A minibinder for the damage-inducible protein CinA

The target was the damage-inducible protein CinA from a Flavobacteriales bacterium.

Target sequence: MKILPKDLSKILLENKFTISVAESCSAGGISSCICSVPGSSTYFLGGIVAYSNLSKQRDLGVREEDIKKFSEVSDVVAKQMSLGVKRKFNSDFSISTTGYSGPDGLDVGKVFISISNPLETVVKKYDFKGSRQEITNQIIETSLQNLISEIKLFIFSNK

Starting binder sequence: MKAYKVYVLDKDKDEMSKKEFDDAEEAYDYIIEVFEKNPNRTIWKKENGGSKPSQVFDTKEEVEEDLEEYLNA

Structure prediction before any mutation:
């Protein structure tokens, strides 16, 4: 975990890219890890903890009809969240998380992580296992890993 | 211009490569081979001019599931 925010910092600084974050189930944990690196305000433009459906709609522009049709825990909503926060902060990249951390309910561990680059968006679905805290930690770690990998691949593809 | 671009990140060496293919099955075969040689990869598969969004794979199992969907479509 500790090395991932530093690796992300290096890639973003070297390429002068910026990022923003929209967090539901990760509850600000991704933002906190990013901010743990001194100087992160250079590339981290901000984030939204969109912990209710109203905040997803009001603050990120998620469509109410898509929440009703697909659920707030869906690839459609995750994509709207990452595009919404990218637009709100005018960042080069963004990431969003939406899912069920448990311990109660159905589909515990079902999580969508969406990463938007300057040209397109990729959404991935996960089925994490464990306690509420273990699932949350997996979401945060996977999100940072995916950001690093997908930014590297984006940079390489544009050379 | 080839129909598919496959970008590979080798996470052990921090090295990246690109390979292009004329058809989807060639691209899938290559991606599976990459994961079989070393699972510590991230792969970005892009279709040139296609309507299908780009895909990112982190495991062989993810590629195999996507291939199964492709073959059954």
């Amino acid at each position: 975990m500790k090395i991932l925010p530093k690796d992300l910092s290096k890639i973003l600084l070297e390429n002068k890219f910026t990022i923003s974050v929209a967090e539901s189930c990760s509850a600000g944990g991704i933002s906190s890890c990013i901010c743990s690196v001194p100087g992160s305000s250079t590339y981290f433009l901000g984030g939204i903890v969109a912990y209710s459906n109203l905040s997803k709609q009001r603050d990120l522009g998620v469509r109410e009809e898509d929440i009703k049709k697909f659920s707030e825990v869906s690839d459609v909503v995750a994509k709207q969240m990452s595009l919404g926060v990218k637009r709100k902060f005018n960042s080069d990249f963004s990431i969003s998380t939406t899912g069920y951390s448990g311990p109660d309910g159905l589909d515990v561990g079902k999580v969508f992580i969406s990463i938007s680059n300057p040209l397109e968006t990729v959404v991935k679905k996960y089925d994490f296992k464990g306690s509420r805290q273990e699932i949350t930690n997996q979401i945060i770690e996977t999100s940072l890993q995916n950001l690093i990998s997908e930014i590297k691949l984006f940079i390489f593809s544009n050379k | 211009m080839k129909a598919y671009k496959v970008y590979v990140l080798d996470k052990d060496k921090d090295e990246m490569s690109k390979k292009e293919f004329d058809d989807a099955e060639e691209a899938y075969d290559y991606i599976i081979e990459v994961f079989e040689k070393n699972p510590n990869r991230t792969i970005w598969k892009k279709e040139n001019g296609g309507s299908k969004p780009s895909q990112v794979f982190d495991t062989k199992e993810e590629v195999e599931e996507d291939l199964e969907e492709y073959l059954n479509a």

All structures and binding outcomes described here were predicted by computation, and none came from an assay.

The first mutant put histidine in place of the binder's Lys11 and glutamine in place of Trp44, and it ranked better than the starting design. On strand 3, the tryptophan had rested against the target's Leu153, Phe154 and Ser157, of which glutamine kept only Leu153. Loop position 11 grazed the target's Ser149 as before, while the binder's Leu9, Met16 and Thr42 each lost some packing. These losses did not explain the gain. The mutant, with both edits, became the current lead.

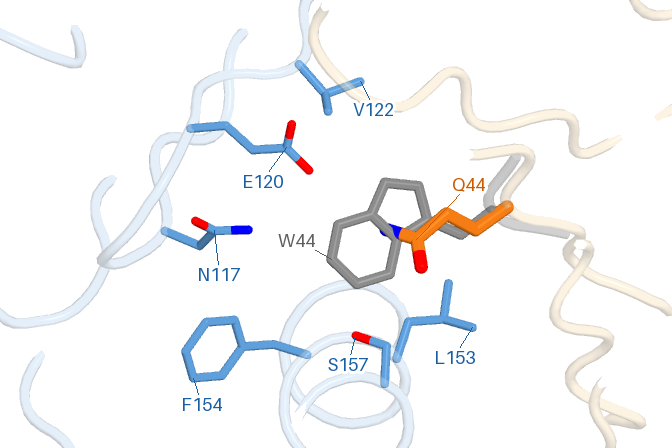
Glutamine (orange) in place of Trp44 (gray), with target residues in blue, including Leu153, Phe154 and Ser157. Here and below, any dashes link polar atoms that lie close in one sampled model; the text counts only contacts that most of the models share.

With serine in place of Gly50, glycine in place of Ser51, threonine in place of Ser54 and alanine in place of Val63, predicted affinity was higher than the current lead's. Only loop position 54 held the target steadily, and threonine preserved serine's backbone and side-chain hydrogen bonds to the target's Glu120. Elsewhere, the binder's Leu9 and Met16 regained contact with the target's Leu153, and Gln44 formed a hydrogen bond to the target's Glu150. The binder may have settled more snugly, though no single edit could be credited. All four were carried forward in the new current lead.

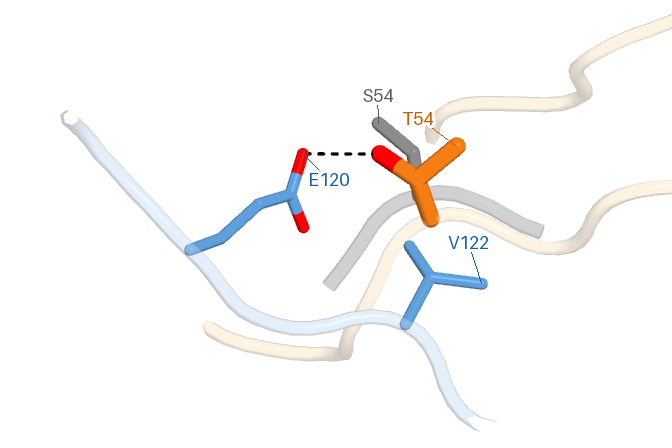
Threonine in place of Ser54, with the target's Glu120 and Val122.

Arginine in place of Thr54 and tyrosine in place of Val56 gave a mutant that ranked far worse. Arginine made salt bridges to the target's Glu120 and Glu150 but gave up the backbone hydrogen bond to Glu120. On strand 4, tyrosine kept valine's contacts with the target's Val122 and Lys124 and added a hydrogen bond to Asn146. The lost backbone bond, or the difficulty of fitting larger side chains, may have outweighed these additions. Neither edit was kept.

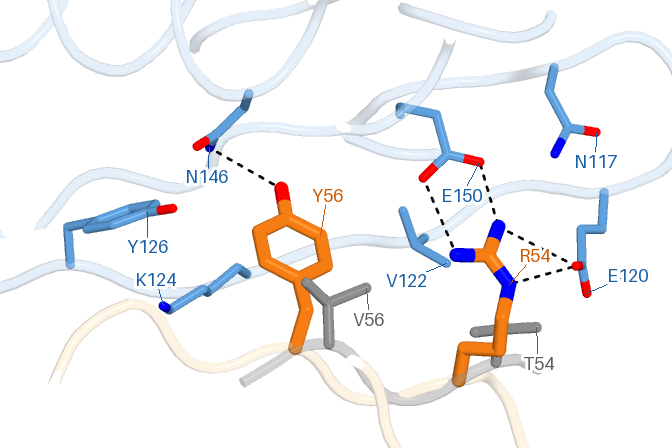
Tyrosine in place of Val56 and arginine in place of Thr54, with target residues including Glu120, Val122, Lys124, Asn146 and Glu150.

Alanine in place of Lys2 and methionine in place of Lys18 left predicted affinity about the same. Loop position 2 had no lasting contact with the target, and position 18, on strand 2, only brushed the target's Phe156 with either side chain. Neither positive charge seemed important, and the current lead stayed as it was.

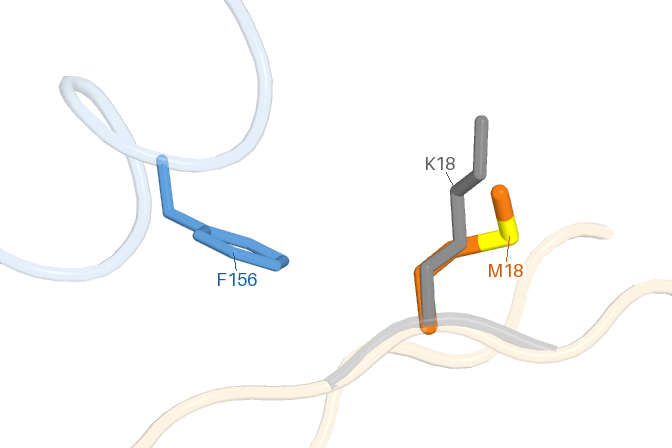
Methionine in place of Lys18, with the target's Phe156.

A mutant with isoleucine in place of Asn48 and aspartate in place of Gly49 ranked about level with the current lead. Neither loop position engaged the target steadily before or after, so the added hydrophobic group and charge presumably found no partners. The edits were set aside.

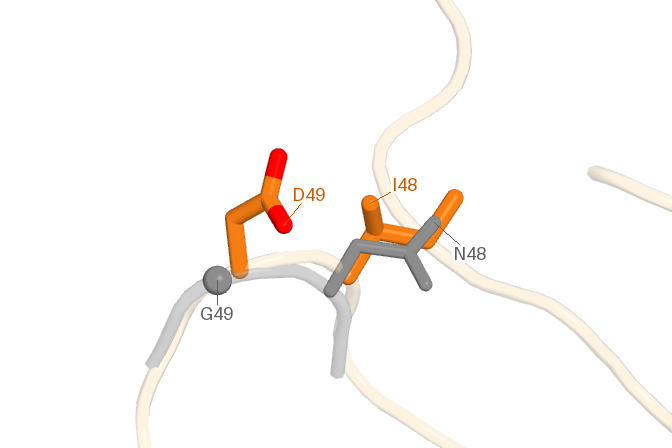
Isoleucine in place of Asn48 and aspartate in place of Gly49, with no target residue near enough to show.

With glycine in place of Leu9, glutamine in place of both Asp14 and Lys46, and arginine in place of Lys18, predicted affinity was far lower. In the current lead, Leu9 on strand 1 lay against the target's helix at Ser149, Lys152 and Leu153. Asp14 formed a salt bridge with that lysine, and Lys46 donated a hydrogen bond to the target's Ser157. The mutant could not be placed reliably on the target, so its contacts were unknown. Removing both a hydrophobic side chain and a paired charge was a plausible cause, and the edits were dropped.

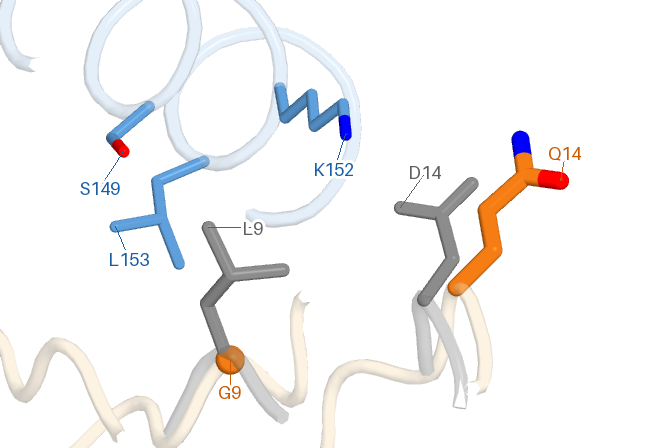
Glutamine in place of Asp14 and glycine in place of Leu9, laid onto the current lead's pose beside the target's Ser149, Lys152 and Leu153.

Methionine in place of Lys18, this time with threonine in place of Arg41, made little difference to the ranking. Position 18 again skimmed the target's Phe156, and position 41, on strand 3, made no persistent contact in either form. The current lead was retained.

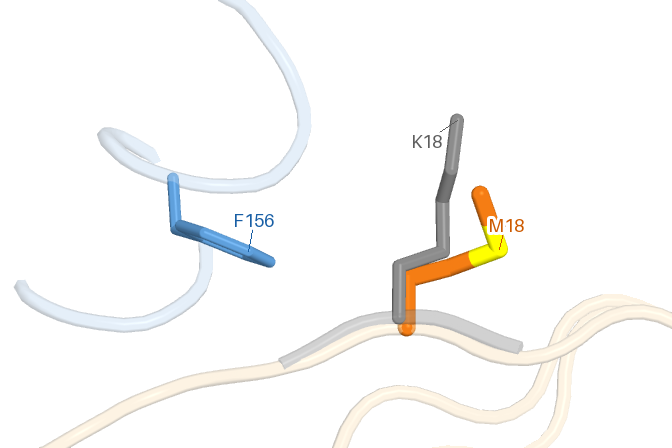
Methionine in place of Lys18, beside the target's Phe156.

The next mutant had tryptophan in place of both Val8 and Phe57, valine in place of Leu9 and leucine in place of Gln44, and it ranked far worse. Val8 and Phe57 had made only glancing contact with the target's Leu153 and Lys124, respectively. No dependable binding arrangement emerged for the mutant. Valine may have been too short to reach the target's helix, leucine could not supply glutamine's hydrogen bond to the target's Glu150, and the tryptophans may have crowded the binder's fold. None of the edits was kept.

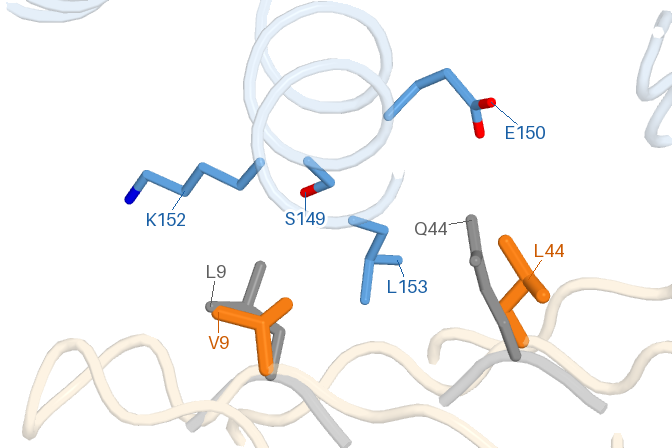
Valine in place of Leu9 and leucine in place of Gln44, with the target's Ser149, Glu150, Lys152 and Leu153.

When methionine in place of Lys18 was paired with leucine in place of Glu25, predicted affinity was essentially unchanged, and the current lead stood. Position 25, on helix 1, had no steady partner on the target. The methionine still scarcely reached the target's Phe156, suggesting that it sat too far toward the rim to benefit from that aromatic ring.

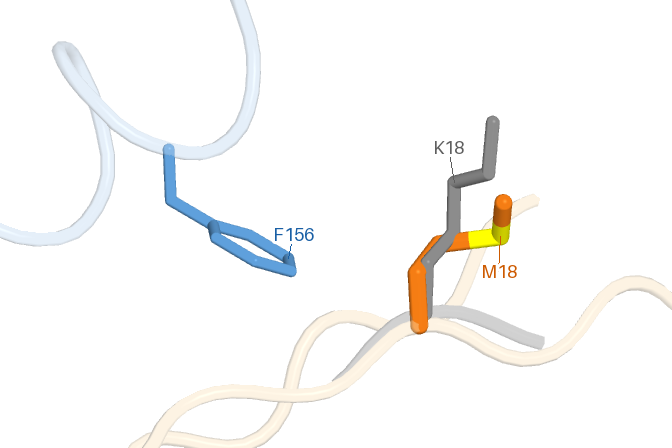
The target's Phe156 and methionine in place of the binder's Lys18.

Phenylalanine in place of Met16 and aspartate in place of Glu62 lowered predicted affinity sharply. On strand 2, phenylalanine met the target's Lys152, Leu153 and Phe156, as methionine had. On helix 2, aspartate kept the salt bridge to the target's Lys124, and the binder's Thr42 even gained contact with the target's Leu153. The contacts therefore did not account for the loss. A rigid ring or a shorter acid might have fitted less comfortably, and both edits were discarded.

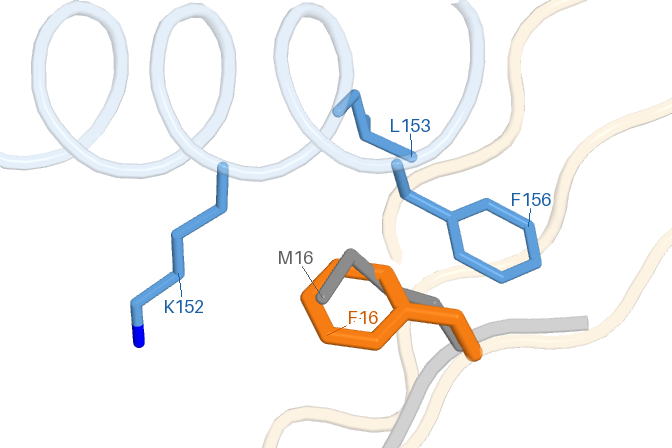
Phenylalanine in place of Met16, with the target's Lys152, Leu153 and Phe156.

A mutant combining lysine in place of Ser17, arginine in place of both Lys18 and Lys46, and isoleucine in place of Val56 ranked far worse. Ser17 and Lys18 had only grazed the target's Phe156, whereas Lys46 had bonded to the target's Ser157 and Val56 had nestled against its Val122 and Lys124. The mutant's placement was too uncertain to show what changed. Extra bulk at 46 or 56, or the added positive charge at 17, could have been responsible. The current lead remained.

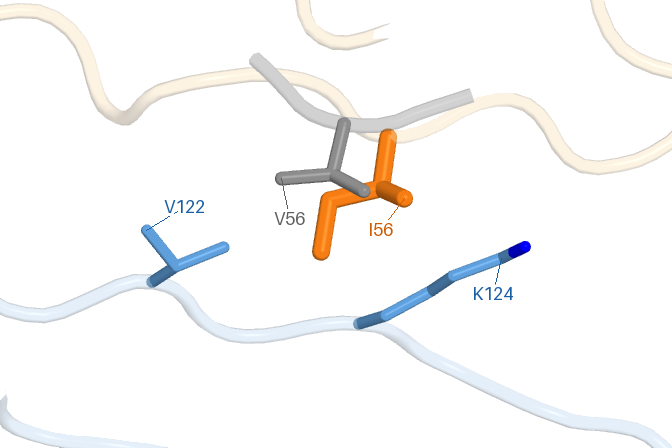
Isoleucine in place of Val56, with the target's Val122 and Lys124.

With isoleucine in place of Met16 and glutamate in place of Asp58, predicted affinity was much lower. Met16 had lain along the target's helix, and Asp58, in a loop, had formed a salt bridge with the target's Lys124. No trustworthy complex was obtained for the mutant. Since the edits preserved hydrophobicity and charge, side-chain shape or length probably mattered at one or both positions. Neither was carried forward.

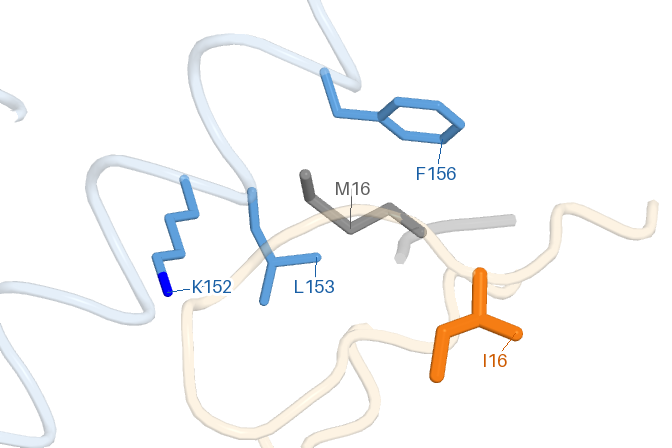
Isoleucine in place of Met16, superimposed on the current lead's pose, with the target's Lys152, Leu153 and Phe156.

Proline in place of Leu9 and arginine in place of Pro53 produced a mutant that ranked far worse. Leu9 had contacted the target's Ser149, Lys152 and Leu153, while the loop residue Pro53 had merely brushed its Glu120 and Thr121. The new contacts could not be determined with confidence. Proline lacks both leucine's reach and a backbone amide hydrogen, so it may have disturbed strand 1 as well as the packing. The pair was rejected.

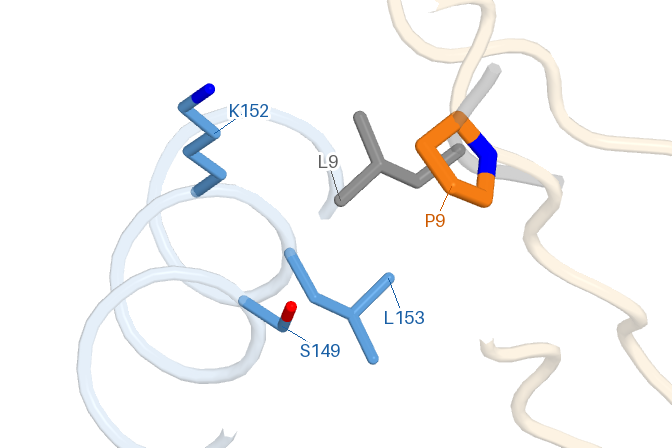
Proline in place of Leu9, with the target's Ser149, Lys152 and Leu153.

For proline in place of Asp14 with phenylalanine in place of Gln44, predicted affinity fell far below the current lead's. Proline lost the salt bridge to the target's Lys152. Phenylalanine leaned on the target's Ser149 and Leu153 but forfeited the hydrogen bond to Glu150. Packing also shifted, with gains at the binder's Tyr7 and Lys18 and losses at Leu9 and Val56. The new nonpolar contacts apparently could not make up for what was lost, and the edits were dropped.

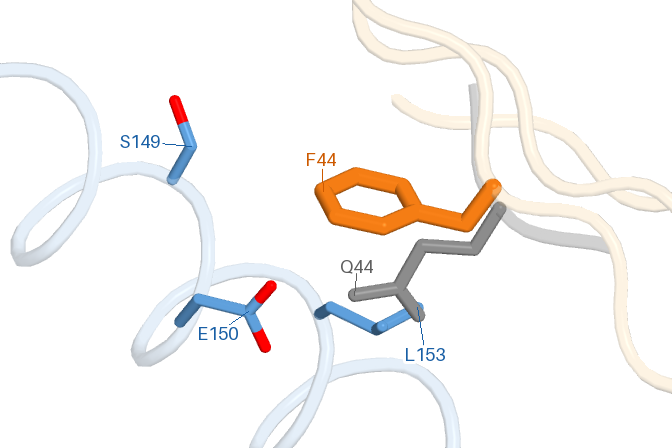
Phenylalanine in place of Gln44, with the target's Ser149, Glu150 and Leu153.

The mutant with serine in place of Asp58 and valine in place of Glu62 ranked far worse. Both acids had formed salt bridges with the target's Lys124, and neither neutral replacement held any steady contact. This pointed to charge pairing with that lysine as an important support, although the shares of the two acids could not be separated. The current lead kept both.

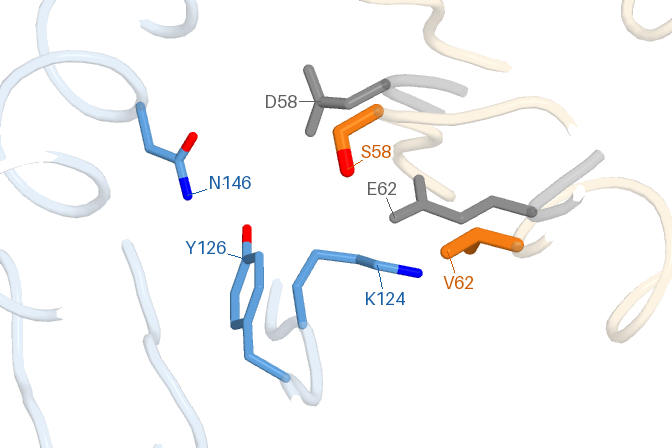
Serine in place of Asp58 and valine in place of Glu62, with the target's Lys124, Tyr126 and Asn146.

Threonine in place of Lys46 and tyrosine in place of Glu62 gave much lower predicted affinity. The shorter threonine, on strand 3, lost the hydrogen bond to the target's Ser157, and tyrosine lay against the target's Lys124 without a charge to pair with it. The binder's Lys18 and Thr42 gained packing and Asp58 formed a hydrogen bond to the target's Tyr126, while Met16 and Val56 lost some packing. The missing polar interactions probably contributed to the decline, and neither edit was kept.

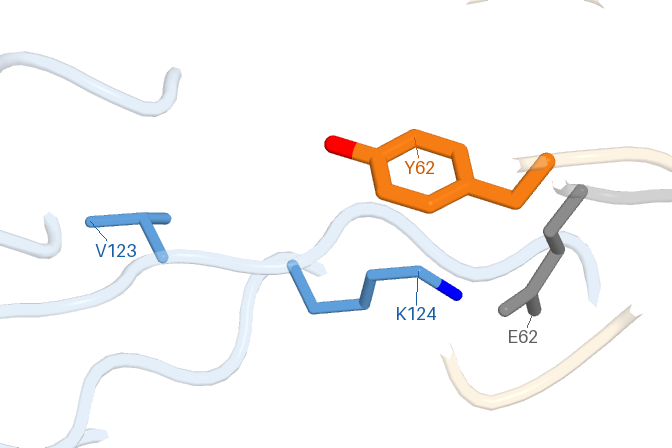
Tyrosine in place of Glu62, with the target's Val123 and Lys124.

The best design overall was the second mutant, carrying His11, Gln44, Ser50, Gly51, Thr54 and Ala63. It ranked far better than the starting design, and its interface was predicted with confidence.

Final binder sequence: MKAYKVYVLDHDKDEMSKKEFDDAEEAYDYIIEVFEKNPNRTIQKKENGSGKPTQVFDTKEEAEEDLEEYLNA

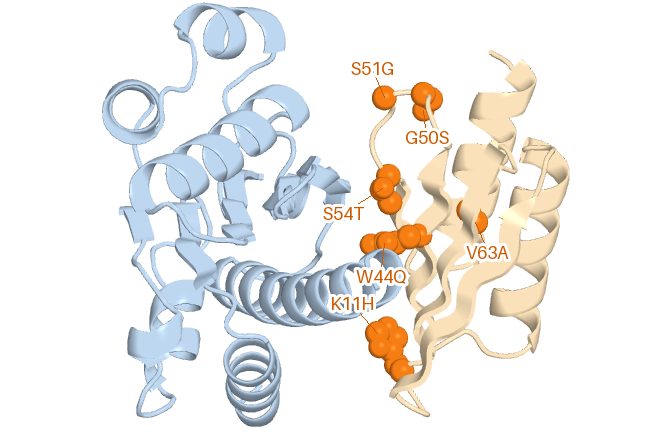
The final complex, with the target pale blue, the binder pale orange and the side chains that differ from the start as orange spheres.

The predictions favored a binder that covered the target's helix from Ser149 to Ser157 with Tyr7, Leu9 and the flexible Met16. Polar partners surrounded this packing: an acid at 14 for the target's Lys152, glutamine at 44 for its Glu150 and lysine at 46 for its Ser157. Along the target's strand, they favored a small hydroxyl-bearing residue at 54 bonded to Glu120, a compact valine at 56 against Val122, and acids at 58 and 62 paired with Lys124. Because edits came in groups, these individual preferences remained inferences. Edits confined to binder positions 2, 18, 25, 41, 48 and 49 changed little. The predictions disfavored combinations that shortened Leu9, reshaped Met16, enlarged residues 54 or 56, put proline into a strand, or traded the polar partners for hydrophobic groups.